# Fitting a helical minibinder to the surface of YbjQ

A surface that is partly oily and partly polar asks a binder to cover hydrophobic side chains without stranding hydrogen-bonding groups away from water. The UPF0145 protein YbjQ from Salmonella enteritidis PT4 poses this problem, with helices rich in aromatic and aliphatic residues beside strands and a loop bearing acids and hydroxyls. Its partner here is a 69-residue minibinder of three helices.

The target sequence: MQFSTTPTLEGQSIVEYCGVVTGEAILGANIFRDFFAGIRDIVGGRSGAYEKELRKAREIAFQELGEQAKALGADAVVGIDIDYETVGKDGSMLMVSVSGTAVKTRR

The starting binder: HEFSEEDYEMLDQLYEVLQMLFGPDGSPESQRLVPALFQALRAEFKKMSKAERKEARELVRAALKVLRQ

Modelled complex:
Amino acid sequence: MQFSTTPTLEGQSIVEYCGVVTGEAILGANIFRDFFAGIRDIVGGRSGAYEKELRKAREIAFQELGEQAKALGADAVVGIDIDYETVGKDGSMLMVSVSGTAVKTRR
Amino acid sequence: HEFSEEDYEMLDQLYEVLQMLFGPDGSPESQRLVPALFQALRAEFKKMSKAERKEARELVRAALKVLRQ
């Protein structure tokens, strides 16, 4: 499954628009504690733990996006947008969302 | 008020840390990430005890020193 933020794909023609597809992942309610564990790692010369968790959340969101596109028979997802918003009762959770248009392509 | 002057200083330093960690690639997604992540962290910080806030301030200050080098 090919993913792109652009509305078109270089070297390929879009022959069918299969529909809108989405994927979401939520970082948990204890976001500050996880982030501050990562801050301690930075002080100790290691990479930040929260960056790893955010990458994992984005991977989950894109996996969901791709599964939806595959179910529609698509070859690619174009016009992808990635967004982040605070969610939950007190706004202490972060949602990563991705959306795009599933398409069939031809060279 | 909800935050002391030291708390506001920490929040400014936290935002700088977030920009240094997630902002350097200049992508639109990184630019959207930092404000959203800051708001989530600020909301959690607001719920913290005085002792927890002190620990957070010390950690953010230390991290910023490392990142600035």

Every structure and every effect on binding described here is computed, not measured. Each trial mutates the parent sequence, the best design up to that point, which changes only where stated. Mutated residues always belong to the binder, and the residues they contact to the target.

## Trial 1: Leu33Phe and Phe45Ile

In the binder's second helix, Leu33 rests against target Leu54 and Tyr84, and Phe45 against Phe32. The double mutant is predicted to bind about as well as the parent sequence. Phe33 keeps Tyr84 and trades Leu54 for Leu94, while Ile45 still meets Phe32, suggesting some tolerance of hydrophobic shape.

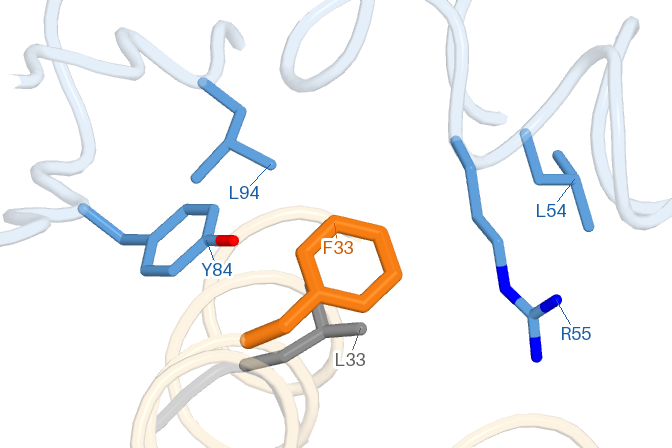
Leu33Phe near target Leu54, Tyr84 and Leu94, with the old side chain gray, the new one orange and target residues blue. In every panel, a dashed line is a polar contact in that particular model; only those that persist from model to model count as bonds in the text.

## Trial 2: Ser4Thr and Glu55Ala

Ser4 lies in a loop with no lasting target contact, whereas Glu55, in the third helix, forms a salt bridge with target Arg40. By the model, the mutant is about equally likely to bind. Its placement on the target is uncertain, however, so this says little about the salt bridge.

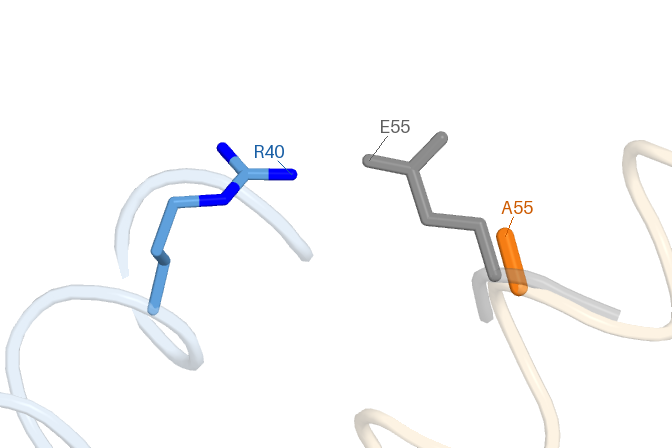
Glu55Ala and target Arg40.

## Trial 3: Leu37Met and Leu59Asn

Leu37 in the second helix touches target Ile31 and Tyr50, and Leu59 in the third lies against Phe36, Ile39 and Arg40. The mutant is predicted to bind far better and becomes the parent sequence.

Met37 now meets target Phe32, while Asn59 stays against Arg40 and hydrogen-bonds to the backbone of Phe36. The binder's first helix gains contacts with target Phe36 and Ile39, although binder Glu55 loses its salt bridge. An amide can satisfy a backbone group as leucine cannot, and flexible methionine may ease repacking, but their contributions cannot be separated.

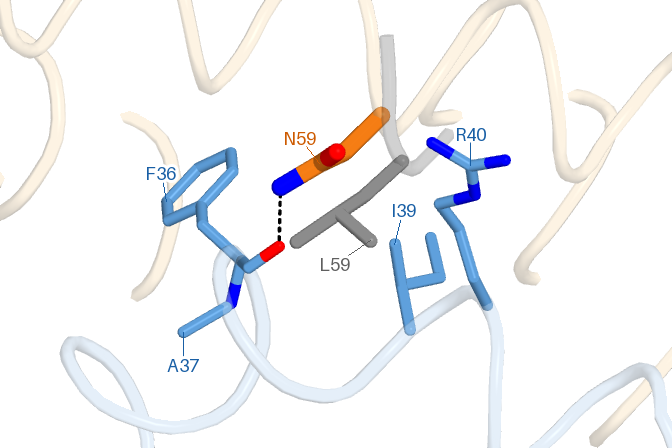
Leu59Asn among target Phe36, Ala37, Ile39 and Arg40.

## Trial 4: Pro28Ala and Phe45Tyr

Pro28, early in the second helix, has no consistent partner, and Phe45 now leans on target Phe36. Mutating both leaves predicted binding essentially unchanged. Ala28 likewise finds no partner and Tyr45 retains Phe36, so the added hydroxyl appears to offer little.

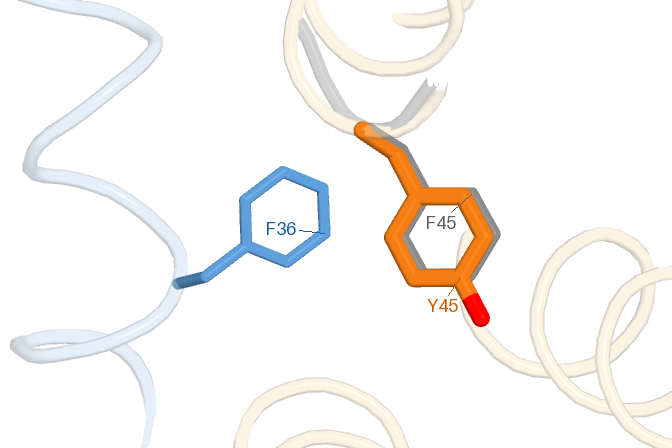
Phe45Tyr beside target Phe36.

## Trial 5: Arg32Glu and Leu41Asp

Arg32 in the second helix forms salt bridges with target Asp81 and Asp83 and hydrogen-bonds to the Ile82 backbone. Further along, Leu41 sits among target Phe32, Phe35 and Phe36. In silico, the mutant roughly matches the parent sequence.

Glu32 brings a like charge close to Asp83 but hydrogen-bonds to the Tyr84 backbone, and Asp41 remains among the phenylalanines. Both acids look chemically costly, and the contacts do not clearly explain why they are tolerated.

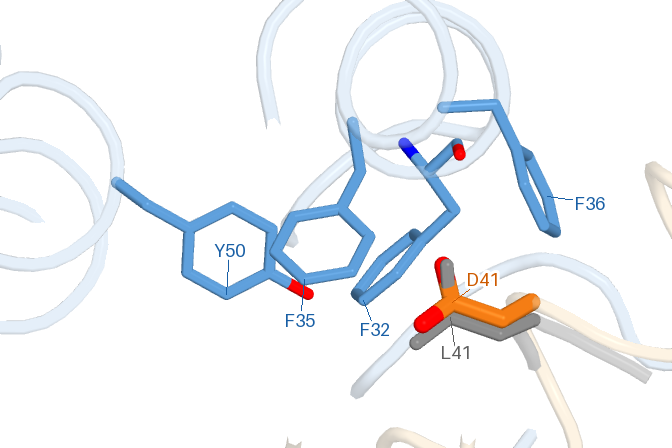
Leu41Asp with target Phe32, Phe35, Phe36 and Tyr50.

## Trial 6: Leu41His and Asn59Lys

Leu41 offers the target's phenylalanines only a nonpolar surface, while Asn59 bonds to the Phe36 backbone and touches Arg40. The model finds this mutant about as likely to bind as the parent sequence.

His41 keeps the aromatic neighbours and adds hydrogen bonds to target Tyr50 and the Phe32 backbone. Lys59 touches only Ala37, giving up the backbone bond. A gain at one position may be cancelling a loss at the other.

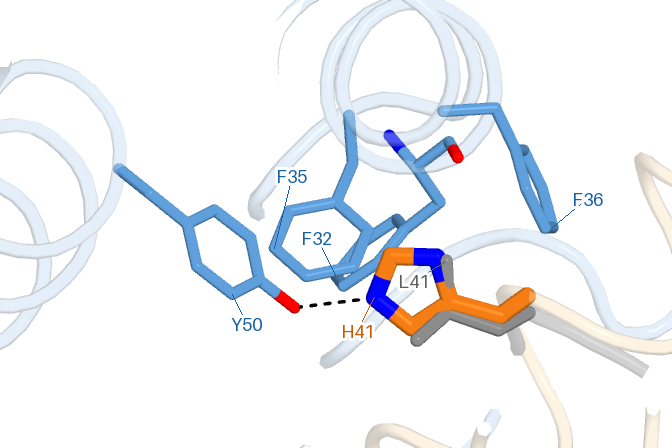
Leu41His among target Phe32, Phe35, Phe36 and Tyr50.

## Trial 7: Ala43Tyr and Met48Tyr

Ala43 in the second helix touches target Ser92, and Met48 in the following loop touches Phe36. This pair underperforms in silico. Tyr43 lies against Asp90 and Gly91 instead of Ser92, while Tyr48 keeps Phe36 and bonds to the Arg33 backbone. The added bulk may disturb the fit elsewhere, since binder Phe22 loses target Phe35.

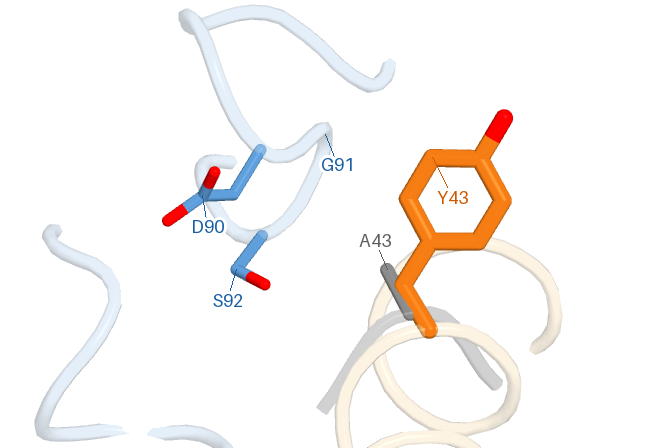
Ala43Tyr beside target Asp90, Gly91 and Ser92.

## Trial 8: Glu44Asp and Val60Trp

Glu44 in the second helix lies along target Phe32, forms a salt bridge with Arg33 and hydrogen-bonds to Ser92. Val60 in the third helix contacts Phe36. With both mutations, the design is predicted to bind far worse.

Asp44 keeps the charge but only grazes these partners, probably because it is one methylene shorter. Trp60 meets target Ile39, and the binder's first helix loses contacts with Ile39 and Val43. Lost reach and crowding could both contribute.

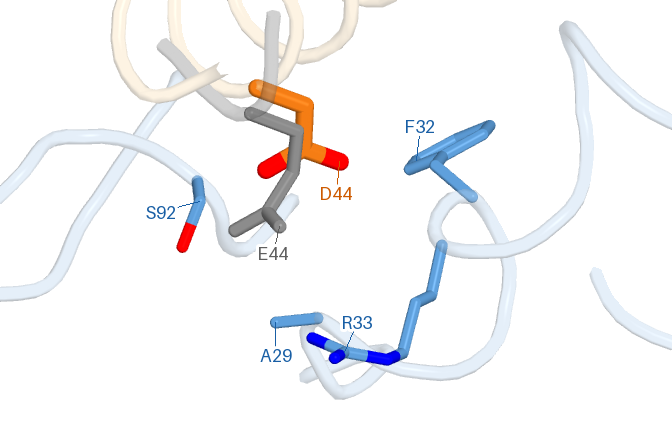
Glu44Asp with target Ala29, Phe32, Arg33 and Ser92.

## Trial 9: Lys47Trp and Met48Val

At the end of the second helix, Lys47 pairs its charge with target Asp90, while neighbouring Met48 rests on Phe36. By the model, the mutant is far less likely to bind. No reliable bound arrangement emerges, so the cause is uncertain, although tryptophan cannot form the salt bridge and valine has less reach than methionine.

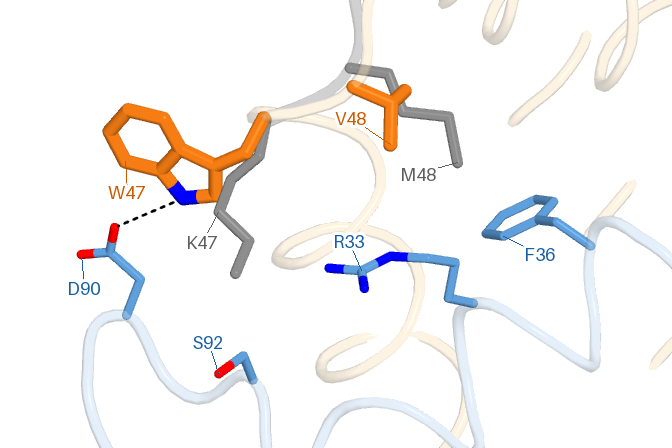
Lys47Trp and Met48Val with target Arg33, Phe36, Asp90 and Ser92.

## Trial 10: Leu41His and Glu58Ala

Leu41 still contacts target Phe32, Phe35 and Phe36, while Glu58 in the third helix has no regular partner. The mutant outperforms the parent sequence in silico, and both mutations are carried forward.

His41 again hydrogen-bonds to Tyr50 and the Phe32 backbone, whereas Ala58 merely brushes Arg40. A flat ring with polar nitrogens plausibly suits this aromatic patch, and unlike in trial 6, binder Asn59 is retained. Removing the acid at position 58 may also contribute.

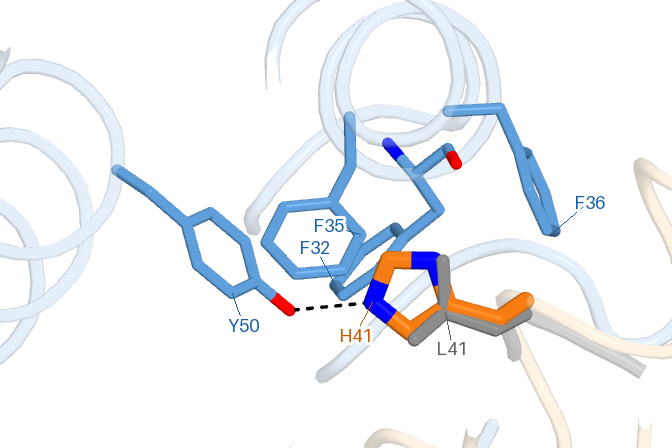
Leu41His alongside target Phe32, Phe35, Phe36 and Tyr50.

## Trial 11: Leu33Trp and His41Ile

Leu33 contacts target Leu54 and Tyr84, and His41 combines aromatic packing with hydrogen bonding. Replacing both gives a design predicted to bind far worse. Trp33 keeps its neighbours and adds Tyr50, while Ile41 touches the phenylalanines but makes no hydrogen bonds. That loss is a likely cause, although the large indole may also fit poorly.

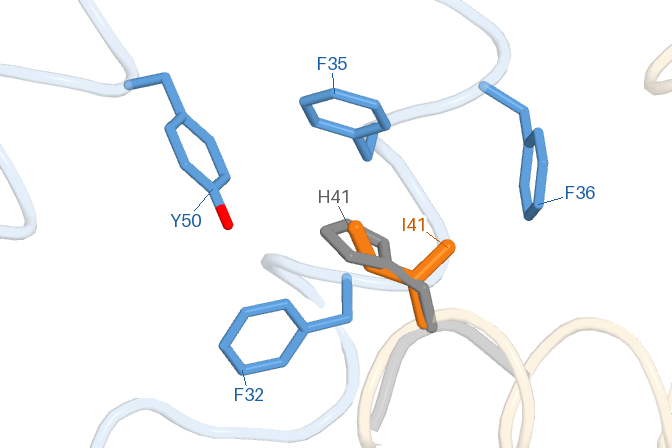
His41Ile with target Phe32, Phe35, Phe36 and Tyr50.

## Trial 12: Leu18Phe and Asn59Val

Leu18 in the first helix touches target Phe35, and Asn59 now hydrogen-bonds to both Arg40 and the Phe36 backbone. In silico, the mutant underperforms by a wide margin.

Phe18 shifts to Tyr50, and Val59 lies against Ile39 and Arg40 without hydrogen bonding. The first helix also loses contacts with target Phe36 and Ile39, so disturbed packing may compound the loss of the amide.

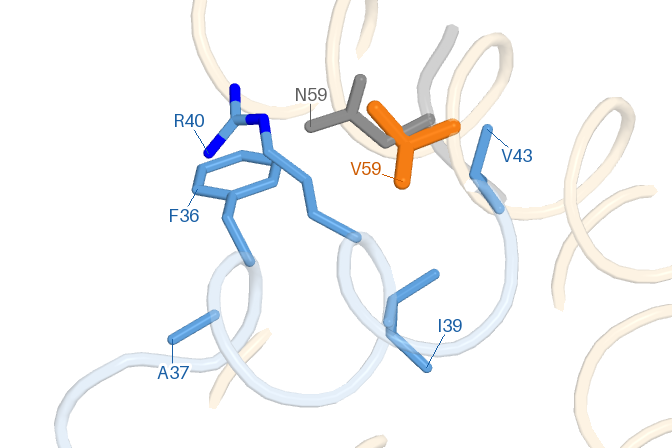
Asn59Val near target Phe36, Ile39, Arg40 and Val43.

## Trial 13: Arg32Lys and Phe38Tyr

Arg32 engages target Asp81, Asp83 and the Ile82 backbone, while Phe38 on the same helix makes no persistent target contact. Predicted binding stays about the same. Lys32 preserves the salt bridges without the backbone bond, which therefore seems dispensable, and Tyr38 acquires no partner.

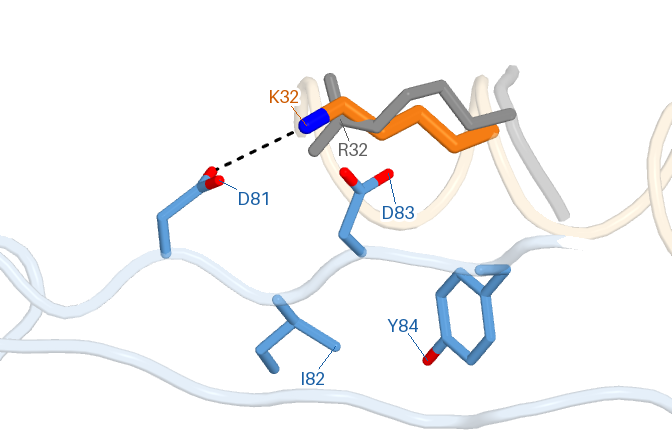
Arg32Lys beside target Asp81, Ile82, Asp83 and Tyr84.

## Trial 14: Arg32Gly and Glu44Asp

Arg32 pairs with the aspartates of the target strand, and Glu44 links target Arg33 and Ser92. The mutant is less likely to bind, by the model. Gly32 only skims Tyr84, and Asp44 again loses the salt bridge and hydrogen bond. Both residues are probably too short for the original partners, and glycine may also loosen the helix.

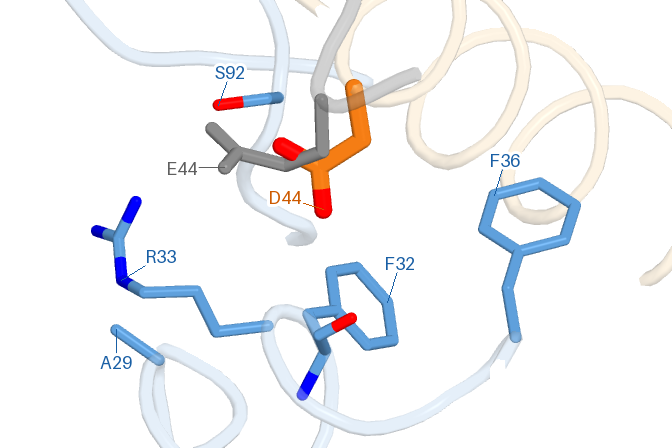
Glu44Asp near target Phe32, Arg33, Phe36 and Ser92.

## Trial 15: Ala36Asn and Ala58Gln

Ala36 in the second helix touches target Tyr84 and Glu85 and hydrogen-bonds through its own backbone to Thr86. Ala58 scarcely reaches Arg40. This mutant is predicted to bind better and becomes the parent sequence.

Asn36 keeps the alanine's contacts and adds hydrogen bonds to the Tyr84 and Thr86 backbones and the Thr86 side chain, although binder Arg32 releases Asp81 and Ile82. Gln58 has no stable partner, so an amide pairing with the strand is the likelier explanation, though it is not tested alone.

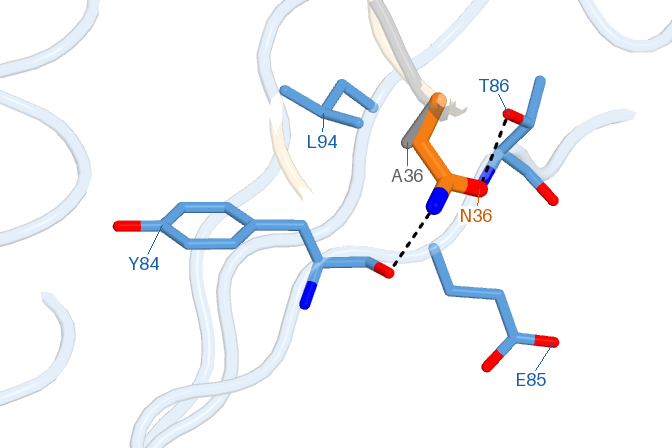
Ala36Asn with target Tyr84, Glu85, Thr86 and Leu94.

## Trial 16: Arg32Leu and Glu44Asp

Arg32 now pairs only with target Asp83, while Glu44 still holds Arg33 and Ser92. The model rates the mutant far less likely to bind. Leu32 and Asp44 make only glancing contacts, and binder His41 loses its backbone bond. The recurring decline with Asp44 suggests that length matters here, although the lost arginine may add to it.

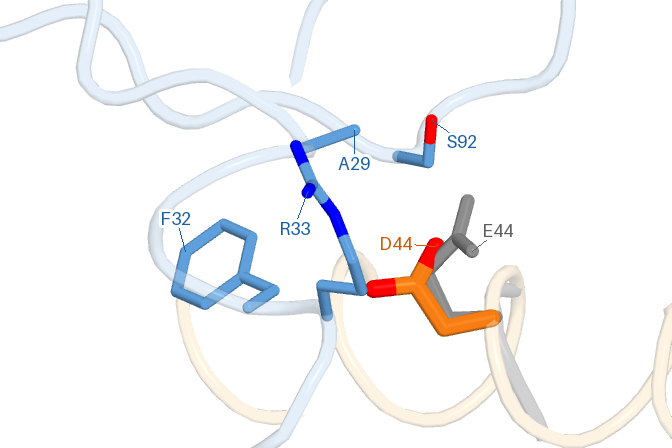
Glu44Asp among target Ala29, Phe32, Arg33 and Ser92.

## Trial 17: His41Met and Glu52Phe

His41 bonds to target Tyr50 and the Phe32 backbone, and Glu52 in the third helix forms a salt bridge with Arg33. The mutant greatly underperforms in silico. Met41 keeps only the phenylalanine contacts, and Phe52 hardly meets Arg33. Hydrophobic surface apparently cannot replace these polar interactions.

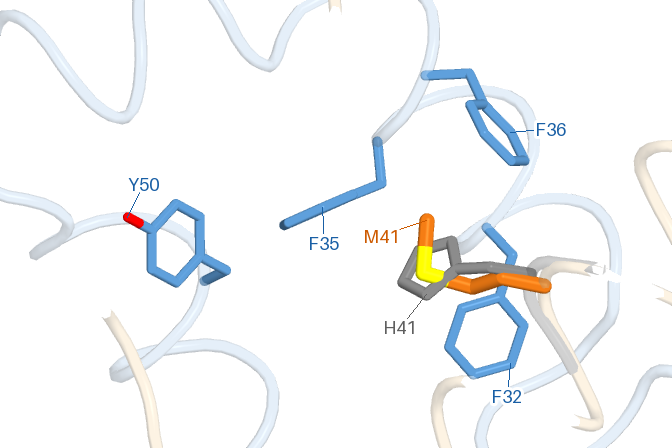
His41Met with target Phe32, Phe35, Phe36 and Tyr50.

## Trial 18: Asn36Ala and His41Lys

Asn36 hydrogen-bonds along the target strand at Tyr84 and Thr86, while His41 links Tyr50 and the Phe32 backbone. Without them, the design is predicted to bind far worse. Ala36 touches only Tyr84, and Lys41 keeps the phenylalanines and the backbone bond but loses Tyr50. The missing bonds to the strand and to Tyr50 may each carry part of the cost.

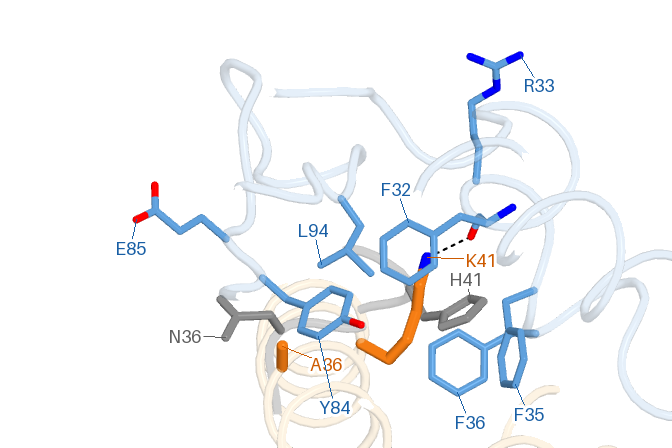
His41Lys and Asn36Ala with target Phe32, Phe35, Phe36, Tyr84 and Glu85.

## The design with Ala36Asn, Leu37Met, Leu41His, Glu58Gln and Leu59Asn

The best design overall comes from trial 15. It is predicted to bind far better than the starting binder, and its interface is modelled with confidence.

Its sequence: HEFSEEDYEMLDQLYEVLQMLFGPDGSPESQRLVPNMFQAHRAEFKKMSKAERKEARQNVRAALKVLRQ

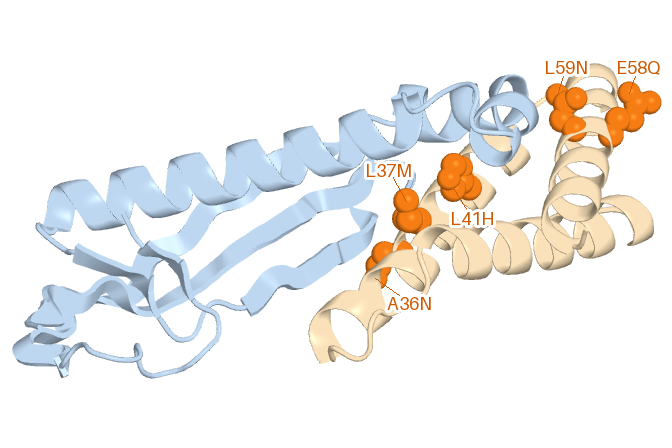
The whole final complex, with the target pale blue, the binder pale orange and side chains that differ from the start as orange spheres.

## What YbjQ asks of a binder

The predictions favor a hydrophobic face with precisely placed polar groups. Nonpolar residues of the binder's first and third helices, including Leu14, Val17, Leu18, Val60 and Ala63, cover target Phe35, Phe36, Ile39 and Val43. From the second helix, Leu33 meets Leu54 and Tyr84, and Met37 meets Tyr50.

The favored polar residues are asparagine at binder position 36 for the target strand, histidine at 41 for Tyr50 and the Phe32 backbone, glutamate at 44 to reach Arg33 and Ser92, and asparagine at 59 for the Phe36 backbone. Binder Lys47 and Glu52 complement target Asp90 and Arg33, while positions 32 and 45 appear more permissive.

The predictions disfavor shortening Glu44, exchanging His41 for isoleucine, methionine or lysine, and making positions 36 or 59 nonpolar. Designs with new aromatic bulk at 18, 43, 47, 48, 52 or 60, or tryptophan at 33, also fare poorly. Because all mutations come in pairs, each preference remains an inference, but together they favor side chains of the right reach and hydrogen-bonding ability over simply larger ones.